Client: What is the target, and where does the binder sit?

Consultant: It is a HEAT repeat domain-containing protein from Stenotrophomonas, possibly just one domain of it. The site combines loops and helices, with aromatic and charged side chains. Any change in binding described here is predicted, not measured, and the structures are computed too.

Client: The target sequence is: MLDVPAHLRDIATDLQHRLRRIEATPHPNLAQHQIQLDGEALRFPCRLYADGTRLMRLASSLQGDARLLCLCVATRHPDGHLRQHALETLGAASAPWVLAFHLALLGEYVEEIAVAVEQQAQQIGPAAYLPLVRANPAFVDRCIQRAASYWDAYYRSRHPTLRTFPAHRLLLQLRSASRGP

The starting design, a 65-residue minibinder, is: SYERELETIYLAALDTLDERNLQRAPRATFPVGPFTVRVRGRRIELEDPSGRVTVYPRPRKRPWR

Predicted complex (target, then binder):
């Protein structure tokens, strides 16, 4: 389910045991994101199918990196309101493995979540994302294509041009900055 | 409960359509957990291992969930 940097391994093992008690069994969808973090892989599900109330209760019972990881995993929940709340609860946490979940959210169809990512990126500073973007050009390009597709399908009336669509705007800003010296 | 399982399978089916870029496909068939999901125009059919079929509407607008 989770493949994390070495310093998070024990935390992730314990969290996975706790999550199995509240998630759908068998897991209905095994699709995963894979993100490169400075020579280590981060792997996590595209969606986590768990009881939302129990998931957020678990997150609030944890502290430190365990809480942050649980909130990151909660951004994989199928309920978009829960995903947004988990992202907002992460606050300005800026470890690269947290920012990987921010990037995954920019490839999704809910504009309100992308706006929340933009707000967090302003607080953290966009420079914090650049090593992650440089290490994952194909993932970022896929997110850009998905954002453009969702803009075309759902958001033309709210955003007459693609330039103002939050997910696309932020992803292009980050990609452009990553290509500089 | 069975109703809660169905909701989970339905949400996973919508996610699968999105992941495979099948949002507009008029017909599709794919597994989701123990269910066989069939998309038939504006309907999504969830068939469990016993052959029991439950039908949901296909969303017309972006899903929040």
């Amino acid at each position: 389910m989770l493949d994390v940097p070495a310093h998070l391994r024990d935390i992730a093992t314990d969290l996975q045991h706790r999550l199995r008690r509240i998630e759908a069994t068998p897991h209905p969808n095994l699709a995963q994101h894979q993100i490169q973090l400075d020579g280590e892989a981060l792997r996590f599900p595209c969606r986590l199918y768990a009881d939302g109330t129990r998931l957020m209760r678990l997150a609030s019972s944890l502290q430190g990196d365990a809480r942050l990881l649980c909130l990151c995993v909660a951004t994989r929940h199928p309920d978009g309101h829960l995903r947004q709340h988990a992202l907002e609860t992460l606050g300005a946490a800026s470890a690269p493995w947290v920012l990987a979940f921010h990037l995954a959210l920019l490839g999704e169809y809910v504009e309100e979540i992308a706006v929340a990512v933009e707000q967090q990126a302003q607080q953290i500073g966009p420079a914090a994302y650049l090593p992650l973007v440089r290490a994952n050009p194909a993932f970022v390009d896929r997110c850009i294509q998905r954002a453009a597709s969702y803009w075309d399908a759902y958001y033309r009336s709210r955003h007459p041009t693609l330039r103002t669509f939050p997910a696309h705007r932020l992803l292009l800003q980050l990609r452009s900055a990553s290509r500089g010296p | 409960s069975y109703e809660r399982e169905l909701e989970t399978i339905y949400l996973a089916a919508l996610d699968t359509l999105d992941e495979r870029n099948l949002q507009r496909a008029p017909r599709a068939t794919f597994p989701v957990g123990p269910f066989t999901v069939r998309v038939r125009g504006r309907r999504i059919e969830l068939e469990d291992p016993s052959g029991r079929v439950t039908v949901y509407p296909r969303p017309r607008k972006r899903p929040w969930r």

How do they meet?

Consultant: The binder's first helix runs past target P28, R47, Y49 and P78, while its tail tucks W64 against target G80, H81 and V110. Each trial makes substitutions in the reference, the best binder so far, and is compared with it.

Client: Is T16→S/R62→G expected to enhance or reduce affinity?

Consultant: Expected to do neither, so the reference stays. Helix residue T16 only grazes target N29, and serine has no lasting contact. In the tail, glycine gives up R62's salt bridge to target E112 and hydrogen bond to Y155. It also removes a positive charge near target R158, which may offset the loss.

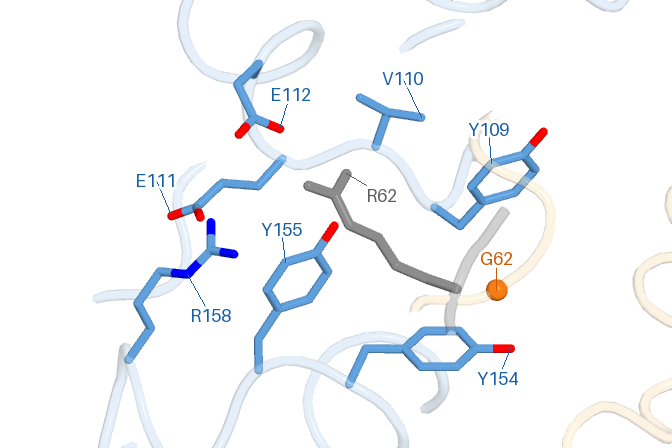
R62→G near target E112, Y154, Y155 and R158, with the old side chain gray, the new one orange and target residues blue. Only one of the repeated predictions is pictured each time, with dashes for its possible hydrogen bonds; the text follows the consensus of the predictions, so the two can differ.

Client: Would L11→Y/A12→Y/P34→V be a gain or a loss for binding?

Consultant: A predicted loss, and the binder cannot be placed reliably. In the reference helix, L11 rests against target P78, and A12 against target P28 and Y49; loop residue P34 has no stable contact. Bulky tyrosines may crowd this close-fitting face.

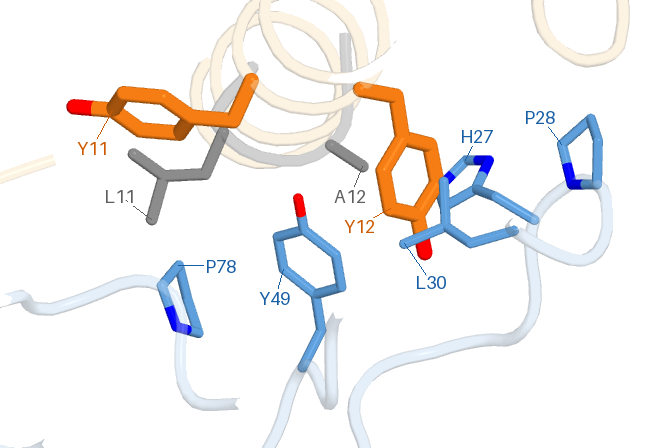
A12→Y and L11→Y with target P28, Y49 and P78.

Client: Is L11→A/D15→E predicted to be better, worse or a tie?

Consultant: Worse, with the binding position uncertain. Binder D15, on the helix, forms a salt bridge with target R47 and a hydrogen bond with Y49. Glutamate keeps the charge but may overreach, while alanine offers target P78 less surface than leucine. Either could be responsible.

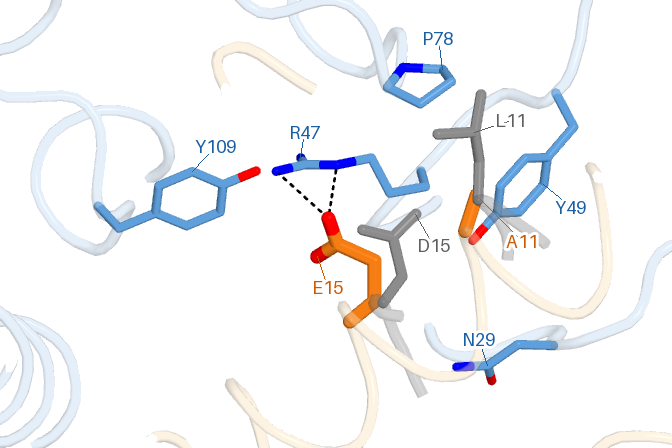
D15→E and L11→A with target R47, Y49 and P78.

Client: What is the expected effect of D15→G/R24→K on affinity?

Consultant: A reduction, without a dependable model of the complex. Glycine removes the carboxylate that pairs with target R47 and tends to loosen a helix. That seems likelier to matter than the conservative swap at loop residue R24, which only brushes target A153.

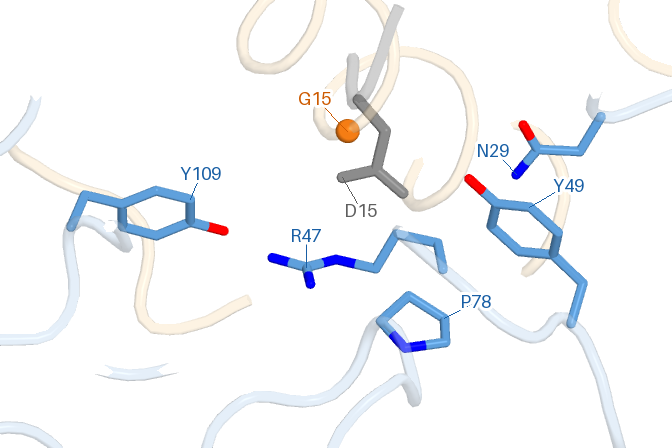
D15→G with target R47 and Y49.

Client: Gain or loss for A12→P/D15→F/V32→I?

Consultant: A large predicted loss, leaving no trustworthy placement. Proline may kink the helix where it meets target P28 and Y49, and phenylalanine cannot form a salt bridge with target R47. Isoleucine also enlarges the strand residue touching target P28, so the blame cannot be divided.

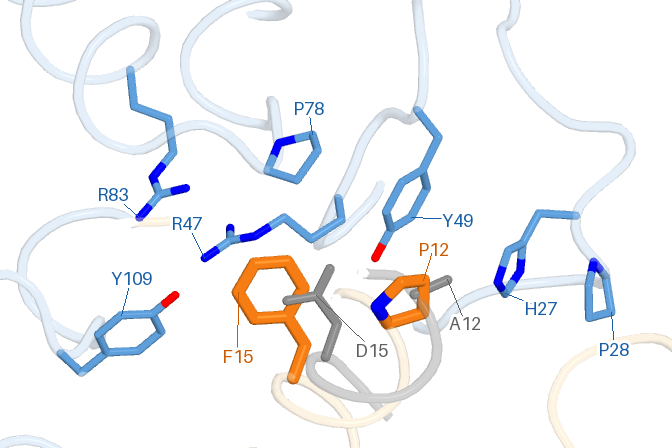
D15→F and A12→P with target P28, R47 and Y49.

Client: How would you tag T8→I/A28→V/P31→A: better, worse or tie?

Consultant: Better, by prediction, and it becomes the reference. Helix position 8 still meets target Y49, now with a nonpolar side chain that plausibly suits the ring. On the strand, V28 makes no lasting contact and A31 just reaches target N29. Binder A12 gains a backbone hydrogen bond to target H27, and binder D18 a hydrogen bond to target Y154, while binder R62 lets go of target E112 and Y155. No single substitution can take the credit.

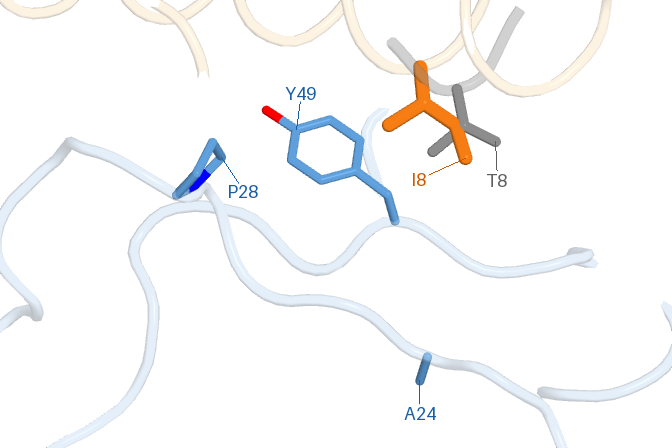
T8→I with target A24, P28 and Y49.

Client: Should L11→W/E19→D enhance or reduce affinity?

Consultant: It is expected to reduce it. Binder L11 lies against target Y49 and P78, whereas tryptophan only skims Y49, suggesting a poor fit for the larger ring. Further along the helix, aspartate keeps E19's salt bridge to target R146 but loses its contact with target L30.

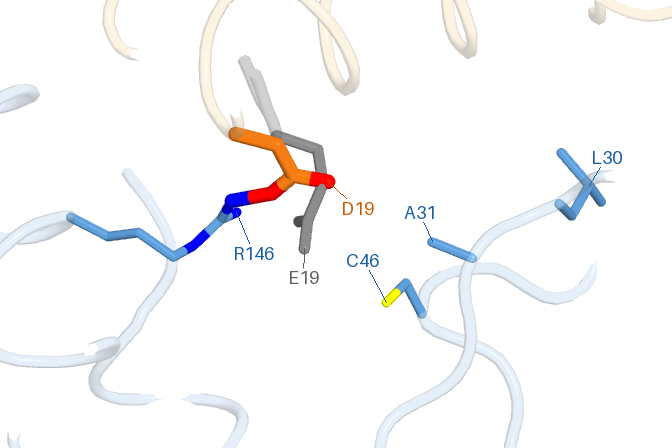
E19→D with target L30 and R146.

Client: Would binding gain or lose from R4→F/V32→L/G33→E?

Consultant: It is predicted to lose heavily, with no clear binding position. Helix residue R4 only grazes target D51, but binder V32 contacts target P28, and binder G33 makes a backbone hydrogen bond to target N29. Replacing that flexible glycine and reshaping its neighbor may disturb the fit against this target loop.

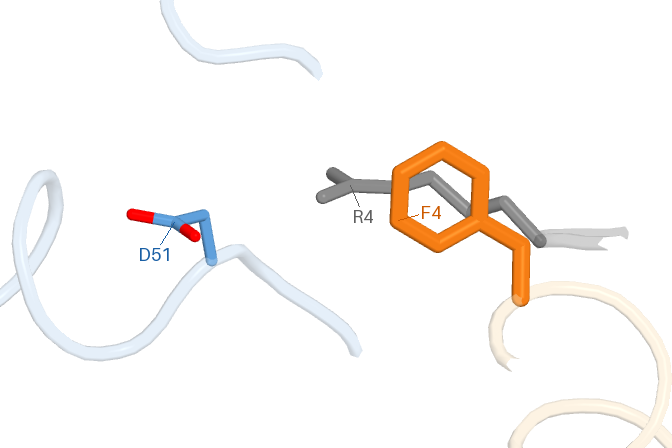
R4→F near target D51, with the variant laid onto the earlier design's pose.

Client: Better, worse or tie for I8→P/R20→E?

Consultant: Far worse in the prediction, and the complex is uncertain. Binder I8 leans on target Y49, and proline there would remove a backbone hydrogen bond within the helix. R20 has no regular target contact, though reversing its charge could act indirectly.

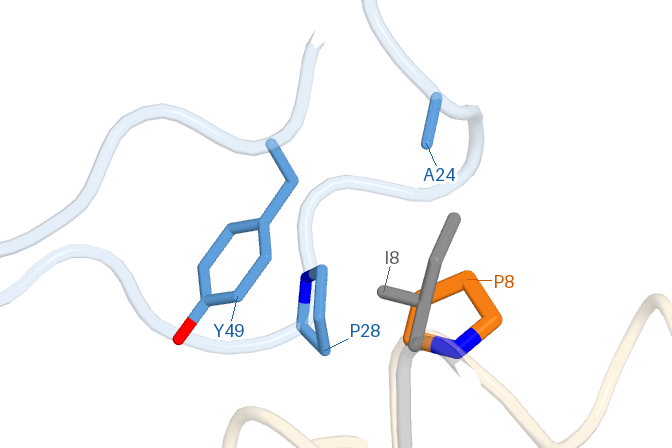
I8→P with target A24, P28 and Y49.

Client: Is R4→F/E19→D/A31→F expected to raise or lower affinity?

Consultant: Expected to lower it sharply, with no reliable placement. Binder R4 and A31 lightly touch target D51 and N29 respectively, and phenylalanine may be too bulky or greasy beside these polar residues. Aspartate at 19 kept the salt bridge to target R146 earlier, so suspicion leans toward the rings, without proof.

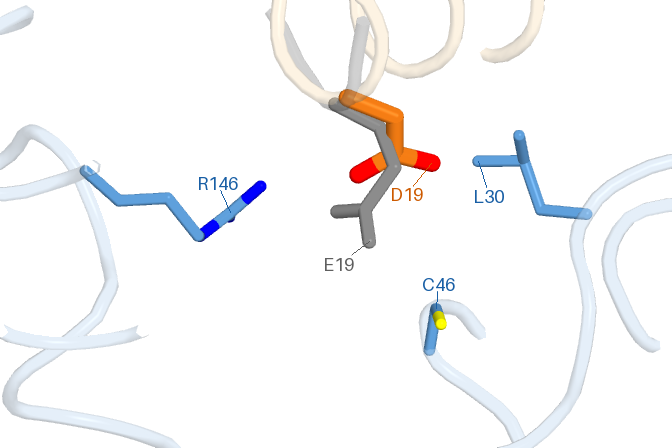
E19→D near target L30 and R146, with the variant laid onto the earlier design's pose.

Client: Is I8→T/N21→I a gain or a loss?

Consultant: A large predicted loss, and the binder's position is unresolved. Threonine returns a polar group to the contact with target Y49, but the starting design accommodates that. This hints at a cost from position 21, where a branched, nonpolar residue replaces a loop asparagine that brushes target S149.

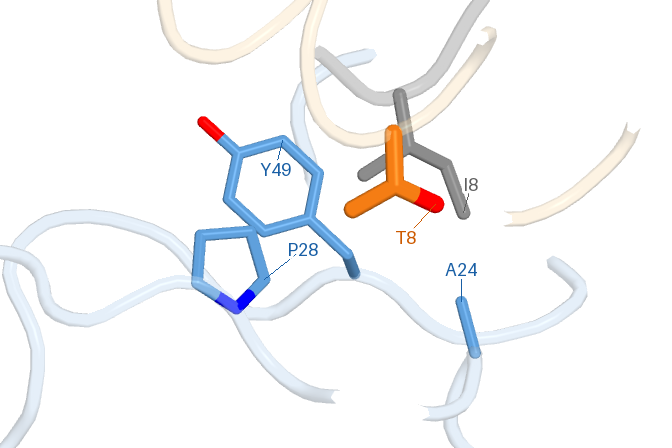
I8→T with target A24, P28 and Y49.

Client: Which tag fits N21→G/R65→K: better, worse or tie?

Consultant: Far better, as predicted, and this is the new reference. The local contacts don't explain it: G21 still skims target S149, and K65 keeps the tail's backbone hydrogen bond to target Y109. Elsewhere, binder R4 gains hydrogen bonds to target T25 and the E23 backbone, and binder I8 reaches target P28. Lost are binder A12's hydrogen bond to target H27, binder D15's to target Y49, and binder E19's salt bridge to target R146. Glycine may let the loop relax and the helix resettle, though lysine's share is unknown.

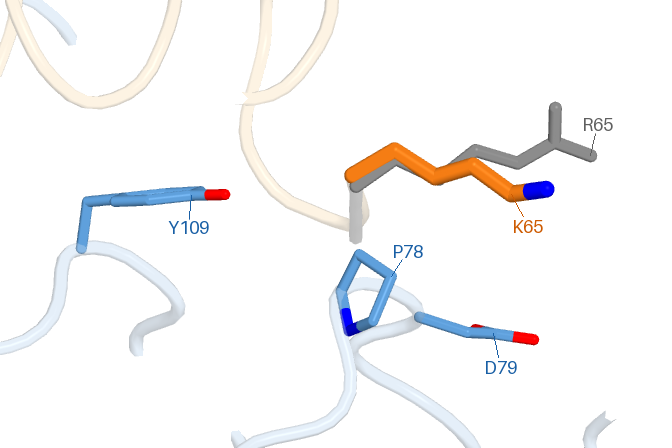
R65→K with target P78, D79 and Y109.

Client: Would E7→R/P34→D/K61→H be expected to enhance or reduce affinity?

Consultant: To reduce it. These helix, loop and tail positions have no persistent target contact before or after. Yet binder R4 loses target T25, binder A12 loses target P28, and binder A31 loses its backbone hydrogen bond to target N29, suggesting an indirect shift.

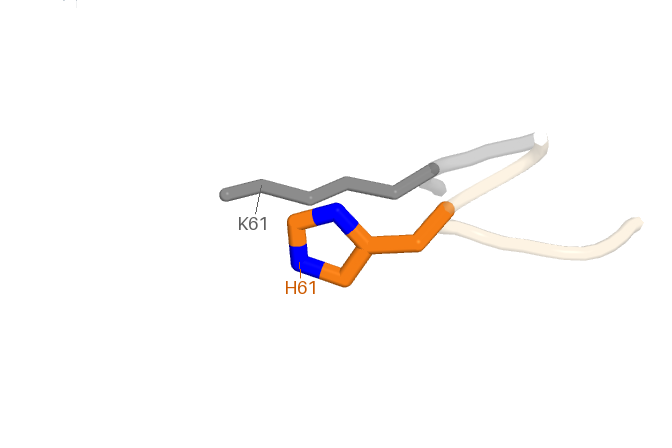
K61→H, with no target residue close enough to be drawn.

Client: And A25→V/P34→D/E47→Q, gain or loss?

Consultant: A predicted loss. Neither these loop positions nor strand position 47 holds the target, before or after. Binder D15 regains its hydrogen bond to target Y49, but binder R4 loses target T25, and binder I8 and I9 leave target P28. The helix appears to slip back toward its earlier seating.

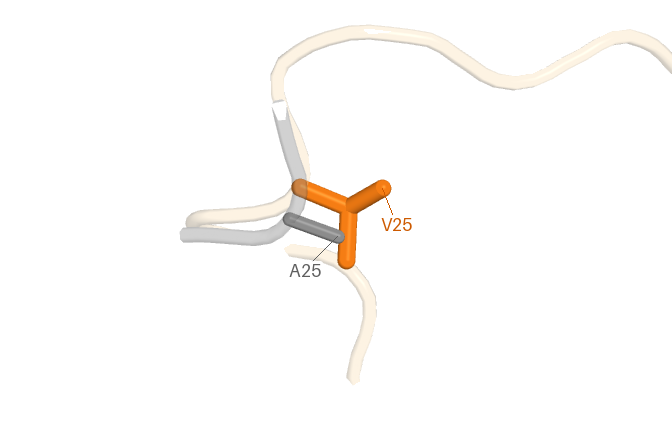
A25→V, with no target residue close enough to be drawn.

Client: Does E7→R/A25→V/P34→D come out better, worse or tied?

Consultant: It is predicted to be worse. The substituted residues again make no stable contact, but binder E19 loses target R146 and binder W64 loses target Q84. P34→D is common to this trial and the previous two, so proline may usefully stiffen the loop beside binder G33, although it is never changed alone.

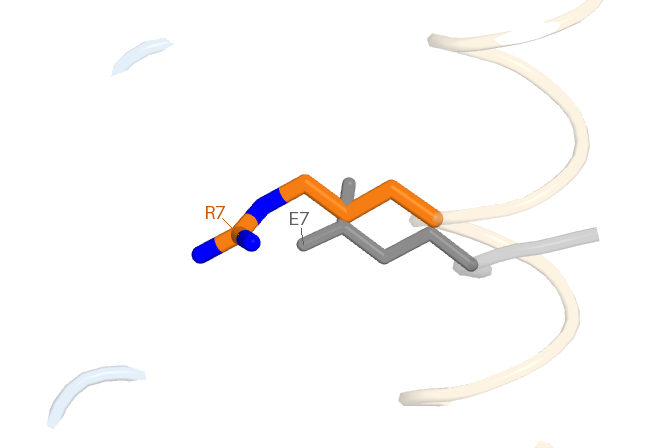
E7→R, with no target residue close enough to be drawn.

Client: Is I8→L/V32→L/P63→R expected to strengthen or weaken affinity?

Consultant: Expected to weaken it. Binder I8's contacts with target P28 and Y49 become glancing with leucine, as does V32's with target P28. In the tail, arginine trades P63's contact with target Y154 for faint ones with Y109 and V110. Binder R4 loses its hydrogen bonds too. Shape seems to matter here, beyond being nonpolar.

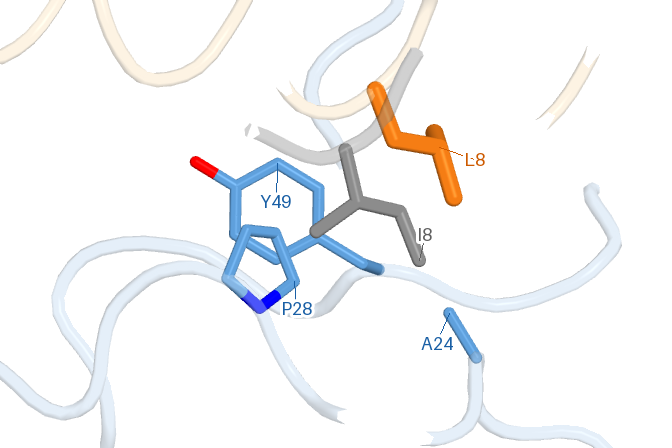
I8→L with target A24, P28 and Y49.

Client: Would L11→V/D15→Q/D18→E bring a gain or a loss?

Consultant: A large predicted loss, with no dependable placement. On the helix, valine shortens the reach toward target Y49 and P78, and glutamine removes the charge facing target R47. Glutamate lengthens D18, which sits against target Y150 and hydrogen-bonds to Y154. Any of these could contribute.

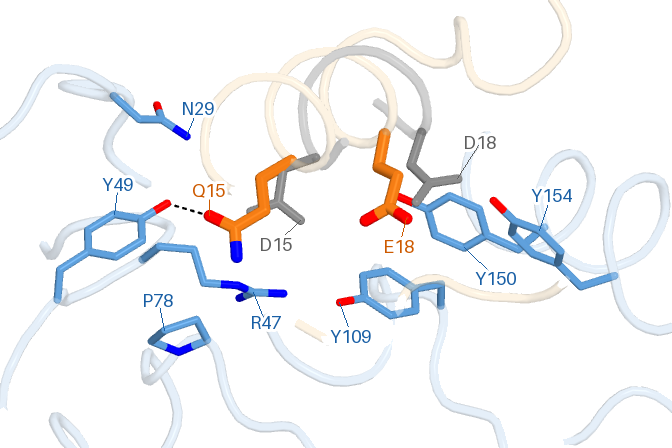
D18→E and D15→Q with target R47, Y49, Y150 and Y154.

Client: How would you tag A12→L/E19→D?

Consultant: Far worse, by prediction. Binder A12 nestles against target H27 and P28, while leucine meets target L30 and Y49 instead. Binder I8 leaves target P28, and binder R4 loses its hydrogen bonds. D19 forms salt bridges with target R142 and R146, where E19 simply rested against R146, but these evidently don't compensate. The larger side chain at 12 probably displaces the helix.

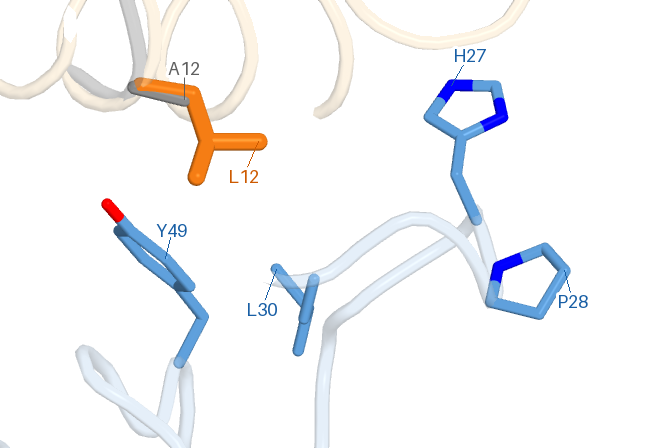
A12→L with target H27, P28, L30 and Y49.

Client: Which design is best overall?

Consultant: The one carrying T8→I/A28→V/P31→A and N21→G/R65→K. It is predicted to bind far better than the start, with a confidently modelled interface. Its sequence is: SYERELEIIYLAALDTLDERGLQRAPRVTFAVGPFTVRVRGRRIELEDPSGRVTVYPRPRKRPWK

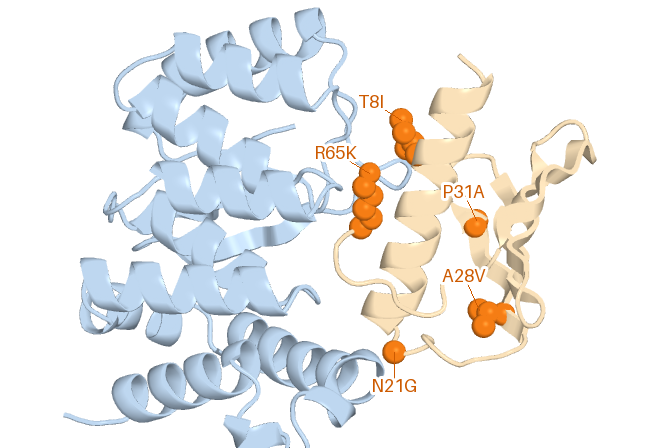
The whole final complex, with the target pale blue, the binder pale orange and side chains that differ from the start as orange spheres.

Client: So what does this target want from a binder?

Consultant: The predictions favor a closely fitted nonpolar helix face against target P28, Y49 and P78: isoleucine at binder position 8, leucine at 11 and small alanine at 12, supported by I9 and V32. Around it, they favor binder R4 hydrogen-bonding to target E23 and T25, and short aspartates at 15 and 18 for target R47 and Y154.

In the best model, binder Q23 and R24 add polar links to target S149 and D152, and the backbone of binder A31 and G33 holds target N29. The tail keeps W64 against target G80, H81 and V110, a contact no substitution tests directly. Binder G21 and K65 are favored as a pair, and P34 seems worth keeping.

The predictions argue against proline within the helix, bulky residues at 11 or 12, replacing D15, shortening E19 and putting leucine at 32, though each comes with other substitutions. Extra salt bridges appear to matter less than keeping the helix seated against target P28.